Reading a nanobody interface on a bacterial DUF4258 protein

The surface covered by this nanobody lay along the first helix of a bacterial DUF4258 domain-containing protein, across another helix, and over a nearby loop. It mixed charged side chains with an exposed phenylalanine and methionine. All structures and outcomes here came from computation, and no affinity was measured.

Target sequence: MKVLQQMRQAIRQQKYRISSHANDEMADDFLEAADIENIIFTGKIMRKFTHDPRGARYEVLGDTMDSRRAYAVCRLLASGTFLIITAYVEEKR

Starting nanobody: QVQLQESGGGLVQAGGSLRLSCAASGISISDNILAWYRQTPGKQRERIAIINPVGSKYYVDSVKGRFTISRDDAKNTMYLQMNSLIPEDTAVYYCNLIYVSDGGSEEFWGRGTQVTVSS

In silico complex, binder last:
């Protein structure tokens, strides 16, 4: 199963967490949990970061529920939990 | 072949209510994103409500609190309950399904249903 499909499955099963750091960043951009869900459902993996000692991280660009473009930086944990590390609205093209 | 068919439109007095339905065939609405759009002459089509596969919903400010989007995956049908209608709600209403694939996303549209709100 492709990584993006695994992320989407985690969202469908409600097996995802938003870190406290991600919640702080989301508040600044008026992003809610539903926006994270939509970013993952509509998005594409734009970057993979392999040098994190906690394993690979993924940057996903997709659409919010209110039609803004936004990034979610996330990881699939070994437990099967999908962790949102940060999220923010795309500000440049 | 995918088809979306809206129904439930018509003429209604201000303050009244209508319930729109969007029946899908040739595709399951399960696991897909659904939305209602509306369009008035001379303006671009605007998305007014969206519901995702887990039931999360969003509404534009102009309809929030008056309109309710819902889905019945067993009947393969989406709904829009429109309450407290005002003349500014007069438009053609379209249902929209976003099918998300590994290579991107694909949108499907209904043919639209007219809603006319008289003062």
């Amino acid at each position: 199963m492709k990584v993006l499909q695994q992320m989407r499955q985690a969202i469908r099963q409600q097996k995802y967490r938003i870190s406290s750091h991600a919640n702080d960043e989301m508040a600044d951009d008026f992003l809610e949990a539903a926006d994270i869900e939509n970013i993952i459902f509509t998005g594409k993996i734009m970057r993979k970061f392999t040098h994190d000692p906690r394993g690979a991280r993924y940057e996903v660009l997709g659409d919010t529920m209110d039609s803004r473009r936004a990034y979610a930086v996330c990881r699939l944990l070994a437990s099967g939990t999908f962790l949102i590390i940060t999220a923010y609205v795309e500000e440049k093209r | 072949q995918v088809q979306l068919q809206e129904s439930g439109g018509g003429l209604v007095q201000a303050g009244g209510s209508l319930r729109l339905s969007c029946a899908a065939s040739g595709i399951s609405i399960s696991d897909n994103i659904l939305a209602w759009y509306r369009q008035t002459p001379g303006k671009q089509r605007e998305r007014i409500a969206i519901i995702n596969p887990v039931g999360s919903k969003y509404y534009v400010d102009s309809v929030k609190g008056r309109f309710t989007i819902s889905r019945d995956d067993a009947k393969n049908t989406m709904y829009l309950q429109m309450n407290s209608l005002i003349p500014e709600d007069t438009a053609v209403y379209y249902c929209n399904l976003i099918y998300v694939s590994d290579g991107g996303s694909e949108e499907f549209w209904g043919r639209g249903t007219q809603v006319t709100v008289s003062s």

Residues are numbered sequentially along each chain, without an antibody scheme. At the start, the binder's CDR1 met target Arg12, and CDR3 reached target Lys2, Gln5, Arg8 and Phe41. CDR2 stretched from target Arg12 over Ala34, Glu37 and Phe41 to Met65 and Asp66, while framework Arg47 hydrogen-bonded to target Ser67 and the Met65 backbone. Each variant was compared with the parent sequence, meaning the best design up to that point.

The first variant, S56K+V100I, ranked worse than the start. Binder Ser56 had rested on target Ala34 and hydrogen-bonded to Glu37, and lysine replaced that bond with a salt bridge. Binder Ile100 lay against target Arg8 and Phe41, as valine had. An exposed salt bridge may not repay the cost of ordering a long side chain, although the two edits were not separated.

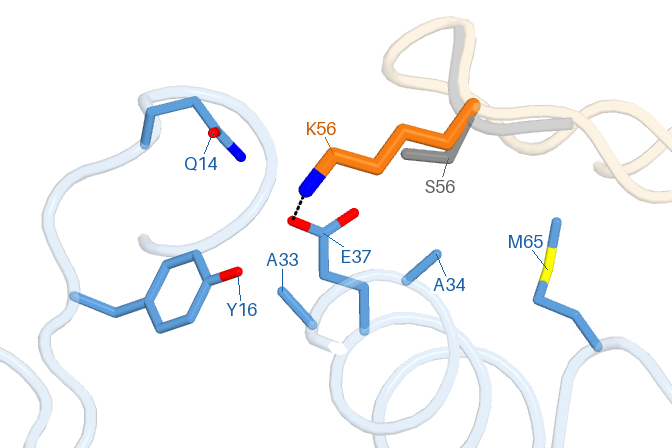
S56K near target Ala34 and Glu37, with the old side chain in gray, the new one in orange and target residues in blue. The close-ups each come from a single predicted structure, whose polar contacts are dashed; only those that persist from model to model count as bonds in the text.

With K57L+Y58F, computed binding went up sharply. Binder residue 57 only grazed target Met65 before and after, and Phe58 covered target Met65 and Asp66 like the tyrosine. Nearby, binder Ile50 settled against Met65 and Arg47 gained a hydrogen bond to the target Thr64 backbone. Binder Gly104 also bonded to target Arg8, while Asp31 lost its packing on Arg12. Shedding a charge and a hydroxyl plausibly suited the greasy methionine. Both edits entered the parent sequence.

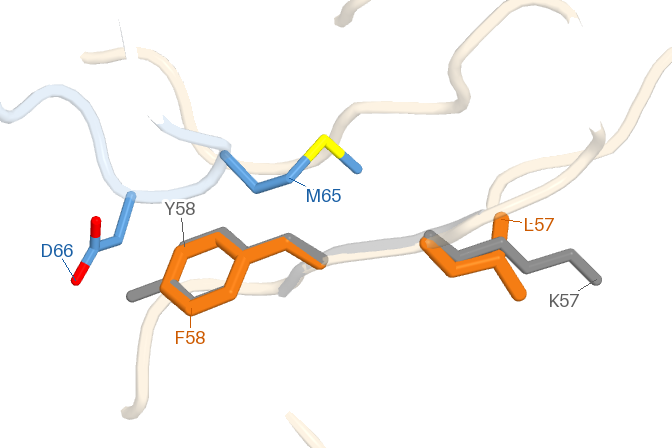
Y58F and K57L beside target Met65 and Asp66.

P53R+D102T scored far below the parent sequence, and no reliable binding arrangement emerged. Binder Pro53 had sat against target Phe41, and Asp102 had packed and hydrogen-bonded with target Gln5. An arginine close to target Arg12 might have been repelled, but there were no dependable new contacts to check.

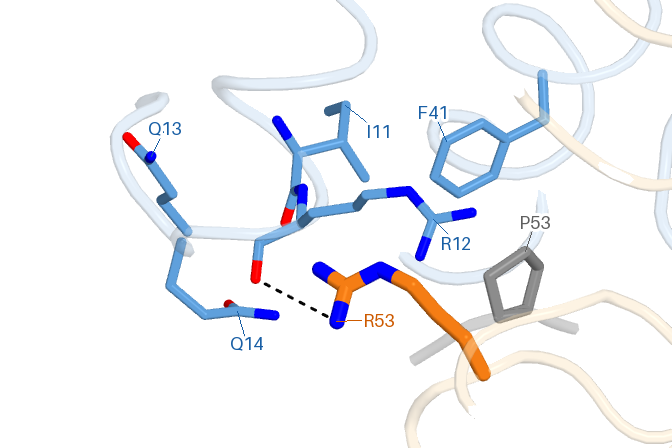
P53R with target Arg12 and Phe41.

V54F+S101Y was expected to be a much weaker binder. Binder Val54 had leaned on target Arg12, and phenylalanine extended that contact to Ile11, Glu37 and Phe41. However, binder Tyr101 made no lasting contact, whereas the serine's backbone had bonded to target Arg8. Binder Asp31 lost its backbone bond to Arg12, and Val100 came off Arg8. Despite gains elsewhere, including a salt bridge from binder Asp102 to target Lys2, the added bulk seemed to disturb the hold on these arginines.

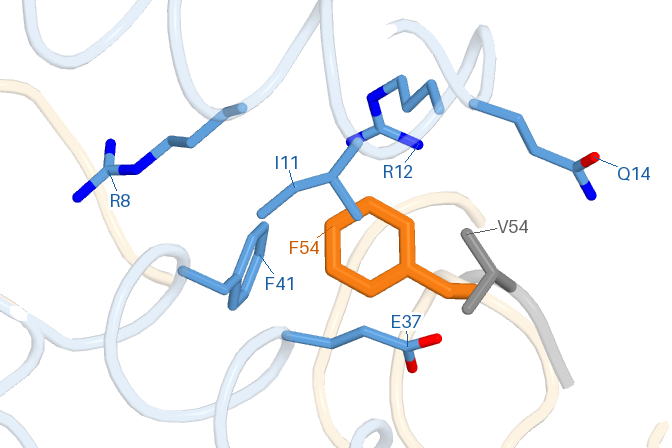
V54F among target Ile11, Arg12, Glu37 and Phe41.

D31G+S105N ranked better and was carried forward. Binder Gly31 kept the backbone hydrogen bond to target Arg12, which needed no side chain. Binder Ser105 had had no steady partner, but asparagine bonded to target Arg8 and the Phe41 backbone. Binder Gly104 gave up its bond to Arg8, and Val54 reached target Ile11. An amide can both donate and accept hydrogen bonds, which offers a likely, though unisolated, source of the gain.

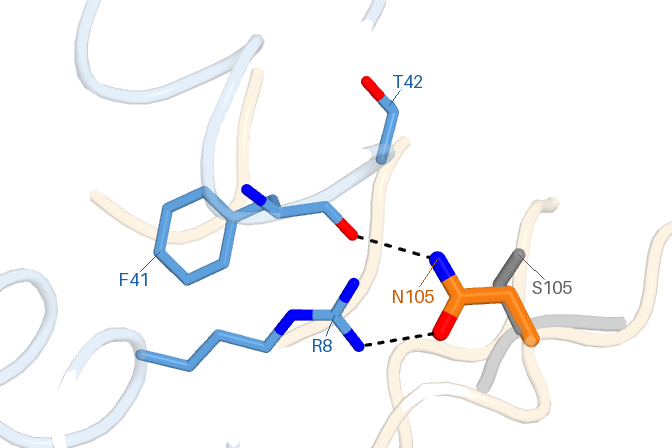
S105N beside target Arg8, Phe41 and Thr42.

V100I+D102E+G103Y scored above the parent sequence and replaced it. Binder Ile100 stayed on target Arg8 and Phe41. Where binder Asp102 had by now only packed on target Gln5, the longer glutamate also hydrogen-bonded to it, and its backbone bonded to target Lys2. Binder position 103 went from glancing contacts to none that persisted, while Val54 left target Phe41 and Ser101 lost its bond to Arg8. Glutamate's reach may have helped. The return of V100I here also suggested that lysine had been the first variant's problem.

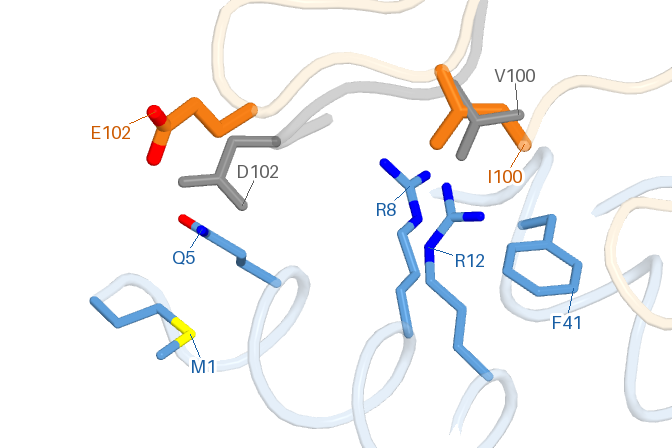
V100I and D102E near target Gln5, Arg8 and Phe41.

Computed binding fell steeply with G31Q+P53L. Binder Gln31 still hydrogen-bonded to target Arg12, but the backbone bond made by glycine was gone. Binder Leu53 touched target Phe41 as proline had, and Val54 shifted from target Glu37 toward Phe41. These modest changes hardly explained so large a drop, though glycine and proline both influence loop shape in ways that contacts can miss.

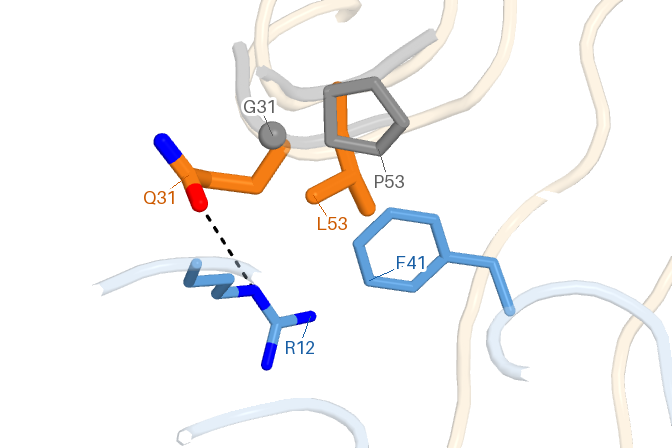
P53L and G31Q with target Arg12 and Phe41.

P53A+S56Y was expected to be a weaker binder. Binder Ala53 kept proline's contact with target Phe41 and added a backbone bond to Arg12. Binder Tyr56 lay over target Ala34 and Glu37 without serine's hydrogen bond. Binder Asn52 gained a bond to the Ala34 backbone, but Ile100 slipped off target Arg8. As with lysine, a larger residue at 56 appeared to be a poor exchange for a short hydroxyl.

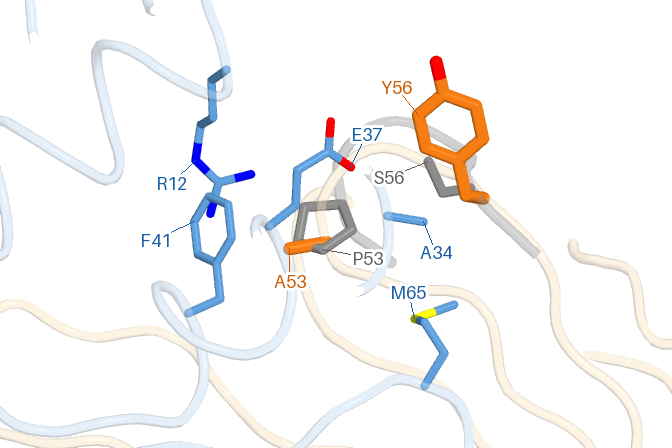
S56Y and P53A with target Arg12, Ala34, Glu37 and Phe41.

G31Q+I50L ranked worse. This time binder Gln31 preserved the backbone bond to target Arg12 and packed on it too, while Leu50 remained against target Met65. Yet binder Asn52 left Met65, Ser56 left target Ala34, and Arg47 lost its bond to the target Thr64 backbone. Moving the side chain's branch point may have loosened this patch, outweighing a new backbone bond from binder Ser101 to target Gln5.

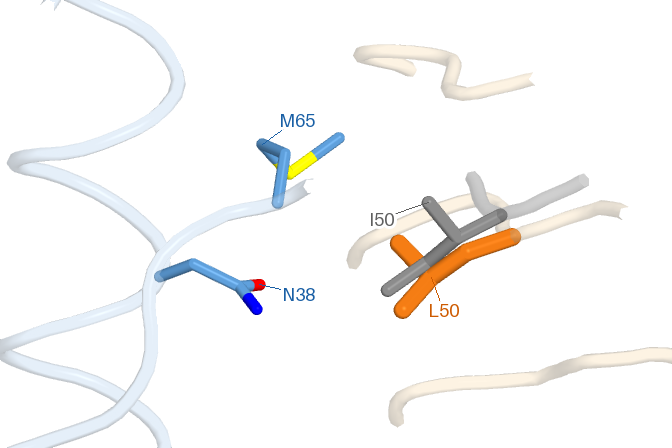
I50L beside target Asn38 and Met65.

N52D+N105T scored far below the parent sequence, and the nanobody could not be placed with confidence. Binder Asn52 had bonded to target Glu37 and touched Met65, while Asn105 had bridged target Arg8 and the Phe41 backbone. Aspartate would put a negative charge in place of a donor facing Glu37, and threonine might be too short for the bridge.

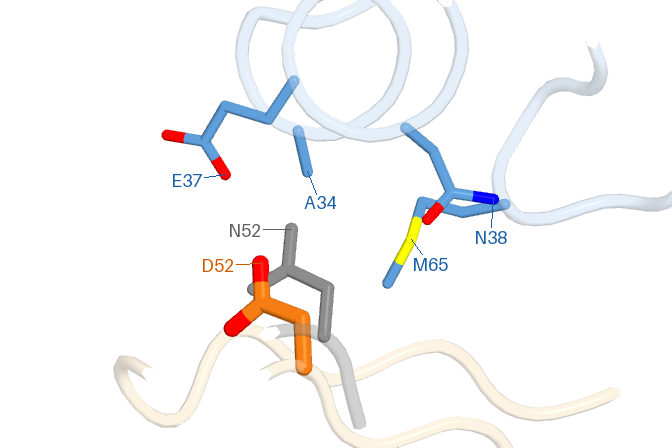
N52D laid onto the earlier design's pose, near target Glu37 and Met65.

For G31I+N52E, computed binding went far down, and the nanobody adopted a different pose. Binder residue 31 left target Arg12 to pack on target Asp52, its backbone bonding to target Arg54 and Arg57. Binder residue 52 abandoned target Glu37 and Met65, bonding to target His21 and Thr86 and lying against Tyr88 and the like-charged Glu25. The move was consistent with an acid being unwelcome beside Glu37.

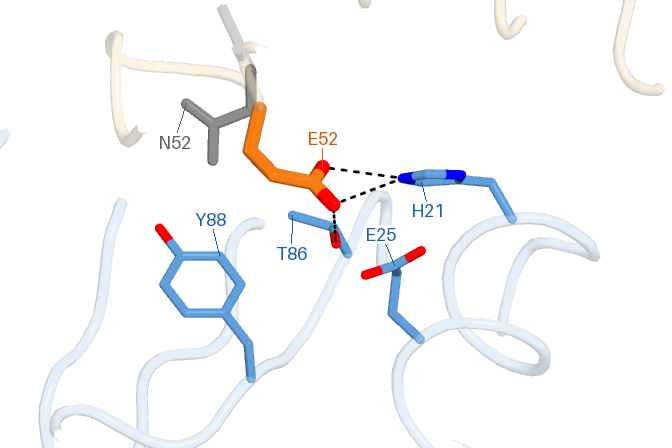
N52E, with the old binder laid onto the new pose, among target His21, Glu25, Thr86 and Tyr88.

S56P+E102V ranked much worse. Binder Pro56 still touched target Ala34 but could not donate serine's hydrogen bond to Glu37. Binder Val102 still touched target Gln5, without glutamate's bonds to Gln5 and Lys2. Binder Ile50 also came away from target Met65, and Val54 traded Glu37 for Phe41. Packing alone apparently could not replace these polar contacts.

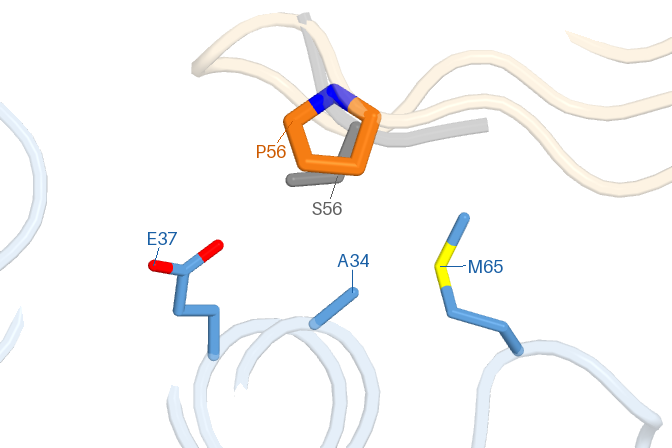
S56P near target Ala34, Glu37 and Met65.

N52L+P53Y+I100V was expected to be a far weaker binder and gave no trustworthy complex. Leucine removed the amide that binder Asn52 had offered target Glu37, and tyrosine replaced the compact proline against target Phe41. Valine at binder position 100 had served in earlier parent sequences, so suspicion fell mainly on the CDR2 edits.

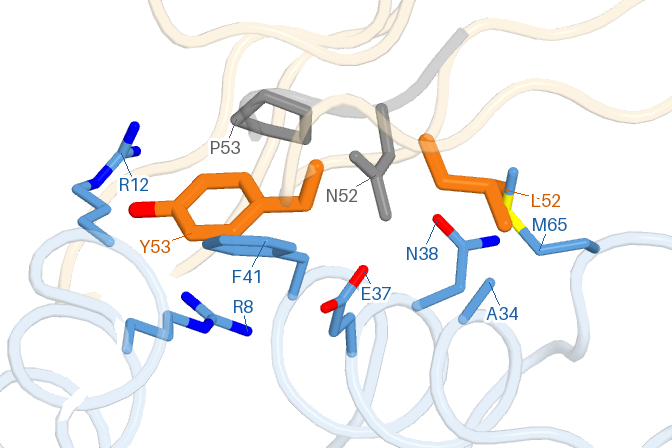
N52L and P53Y laid onto the earlier design's pose, near target Glu37, Phe41 and Met65.

Computed binding also dropped heavily with N52W+F58N+I100Y, whose placement was uncertain. Large rings replaced binder Asn52 beside target Glu37 and binder Ile100 against target Arg8 and Phe41, while the ring covering target Met65 and Asp66 was removed. Crowding and lost packing were both possible causes.

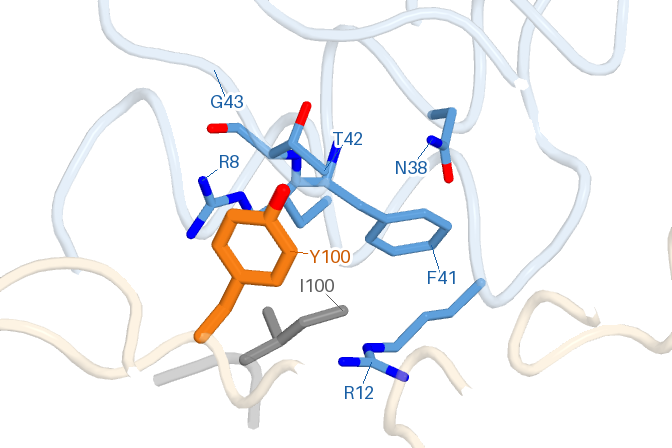
I100Y laid onto the earlier design's pose, near target Arg8 and Phe41.

P53R+V54T+F58L ranked far worse, again without a dependable structure. Arginine once more replaced the binder proline on target Phe41. Threonine added a hydroxyl where binder Val54 had packed on target Ile11, Arg12 and Glu37, and leucine removed the ring over target Met65 and Asp66. Their separate effects could not be read.

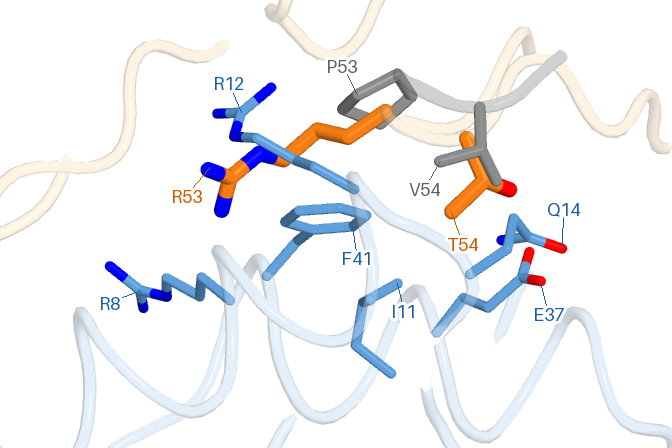
V54T and P53R laid onto the earlier design's pose, near target Ile11, Arg12 and Phe41.

G31D+L57K+F58A scored far below the parent sequence. Binder Asp31 kept the backbone bond to target Arg12 and added packing and a salt bridge, while Lys57, like leucine, only brushed target Met65. Binder Ala58 touched Met65 but no longer reached target Asp66. Binder Arg47, Asn52 and Val54 lost contacts with target Thr64, Met65 and Ile11, respectively. Losing the ring probably mattered, although the other edits also reversed parts of earlier improvements.

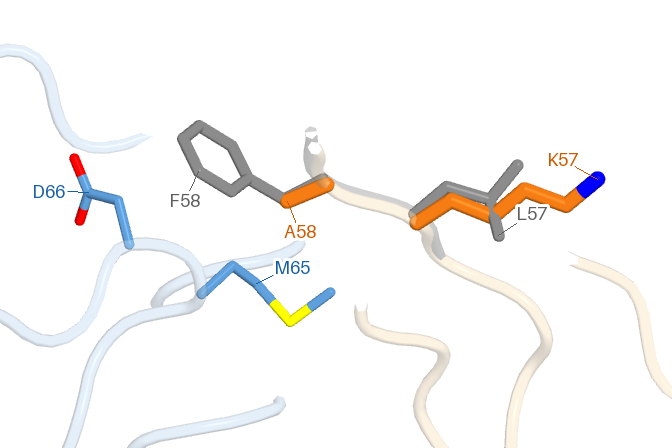
F58A and L57K beside target Met65 and Asp66.

The best design overall carried D31G+K57L+Y58F+V100I+D102E+G103Y+S105N. It ranked far better than the start, and its interface was predicted with confidence.

Final sequence: QVQLQESGGGLVQAGGSLRLSCAASGISISGNILAWYRQTPGKQRERIAIINPVGSLFYVDSVKGRFTISRDDAKNTMYLQMNSLIPEDTAVYYCNLIYISEYGNEEFWGRGTQVTVSS

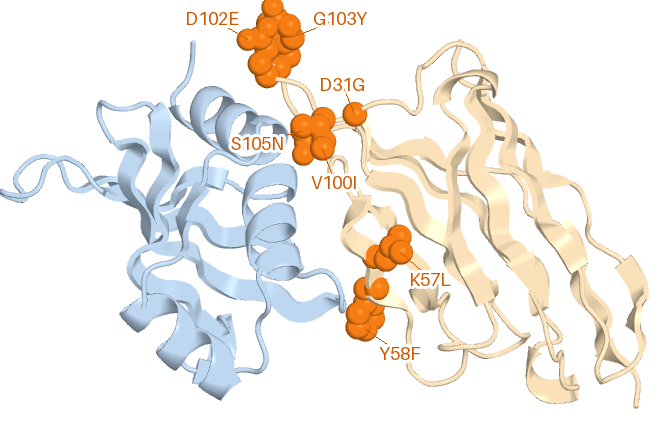
The final complex, with the target in pale blue, the binder in pale orange and side chains that differ from the start as orange spheres.

The predictions favored nonpolar cover for target Met65, supplied by binder Ile50 and Phe58, with Leu57 at the margin and Arg47 bonding to the neighboring backbone and Ser67. Target Glu37 was best served by small, neutral hydrogen-bond donors, binder Asn52 and Ser56. Around target Arg8, Ile11, Arg12 and Phe41, the preference was for compact packing from binder Pro53, Val54 and Ile100. At the edges, the favored design used the binder's Gly31 backbone for target Arg12, Glu102 for Gln5 and Lys2, and the Asn105 amide for Arg8 and the Phe41 backbone.

The predictions argued against acidic or bulky residues at binder position 52, replacing Pro53 or Ser56, large rings at 54 or 100, and losing the ring at 58. Because edits always came in groups, each preference remained an inference. New salt bridges or broader packing did not suffice when the surrounding contacts loosened.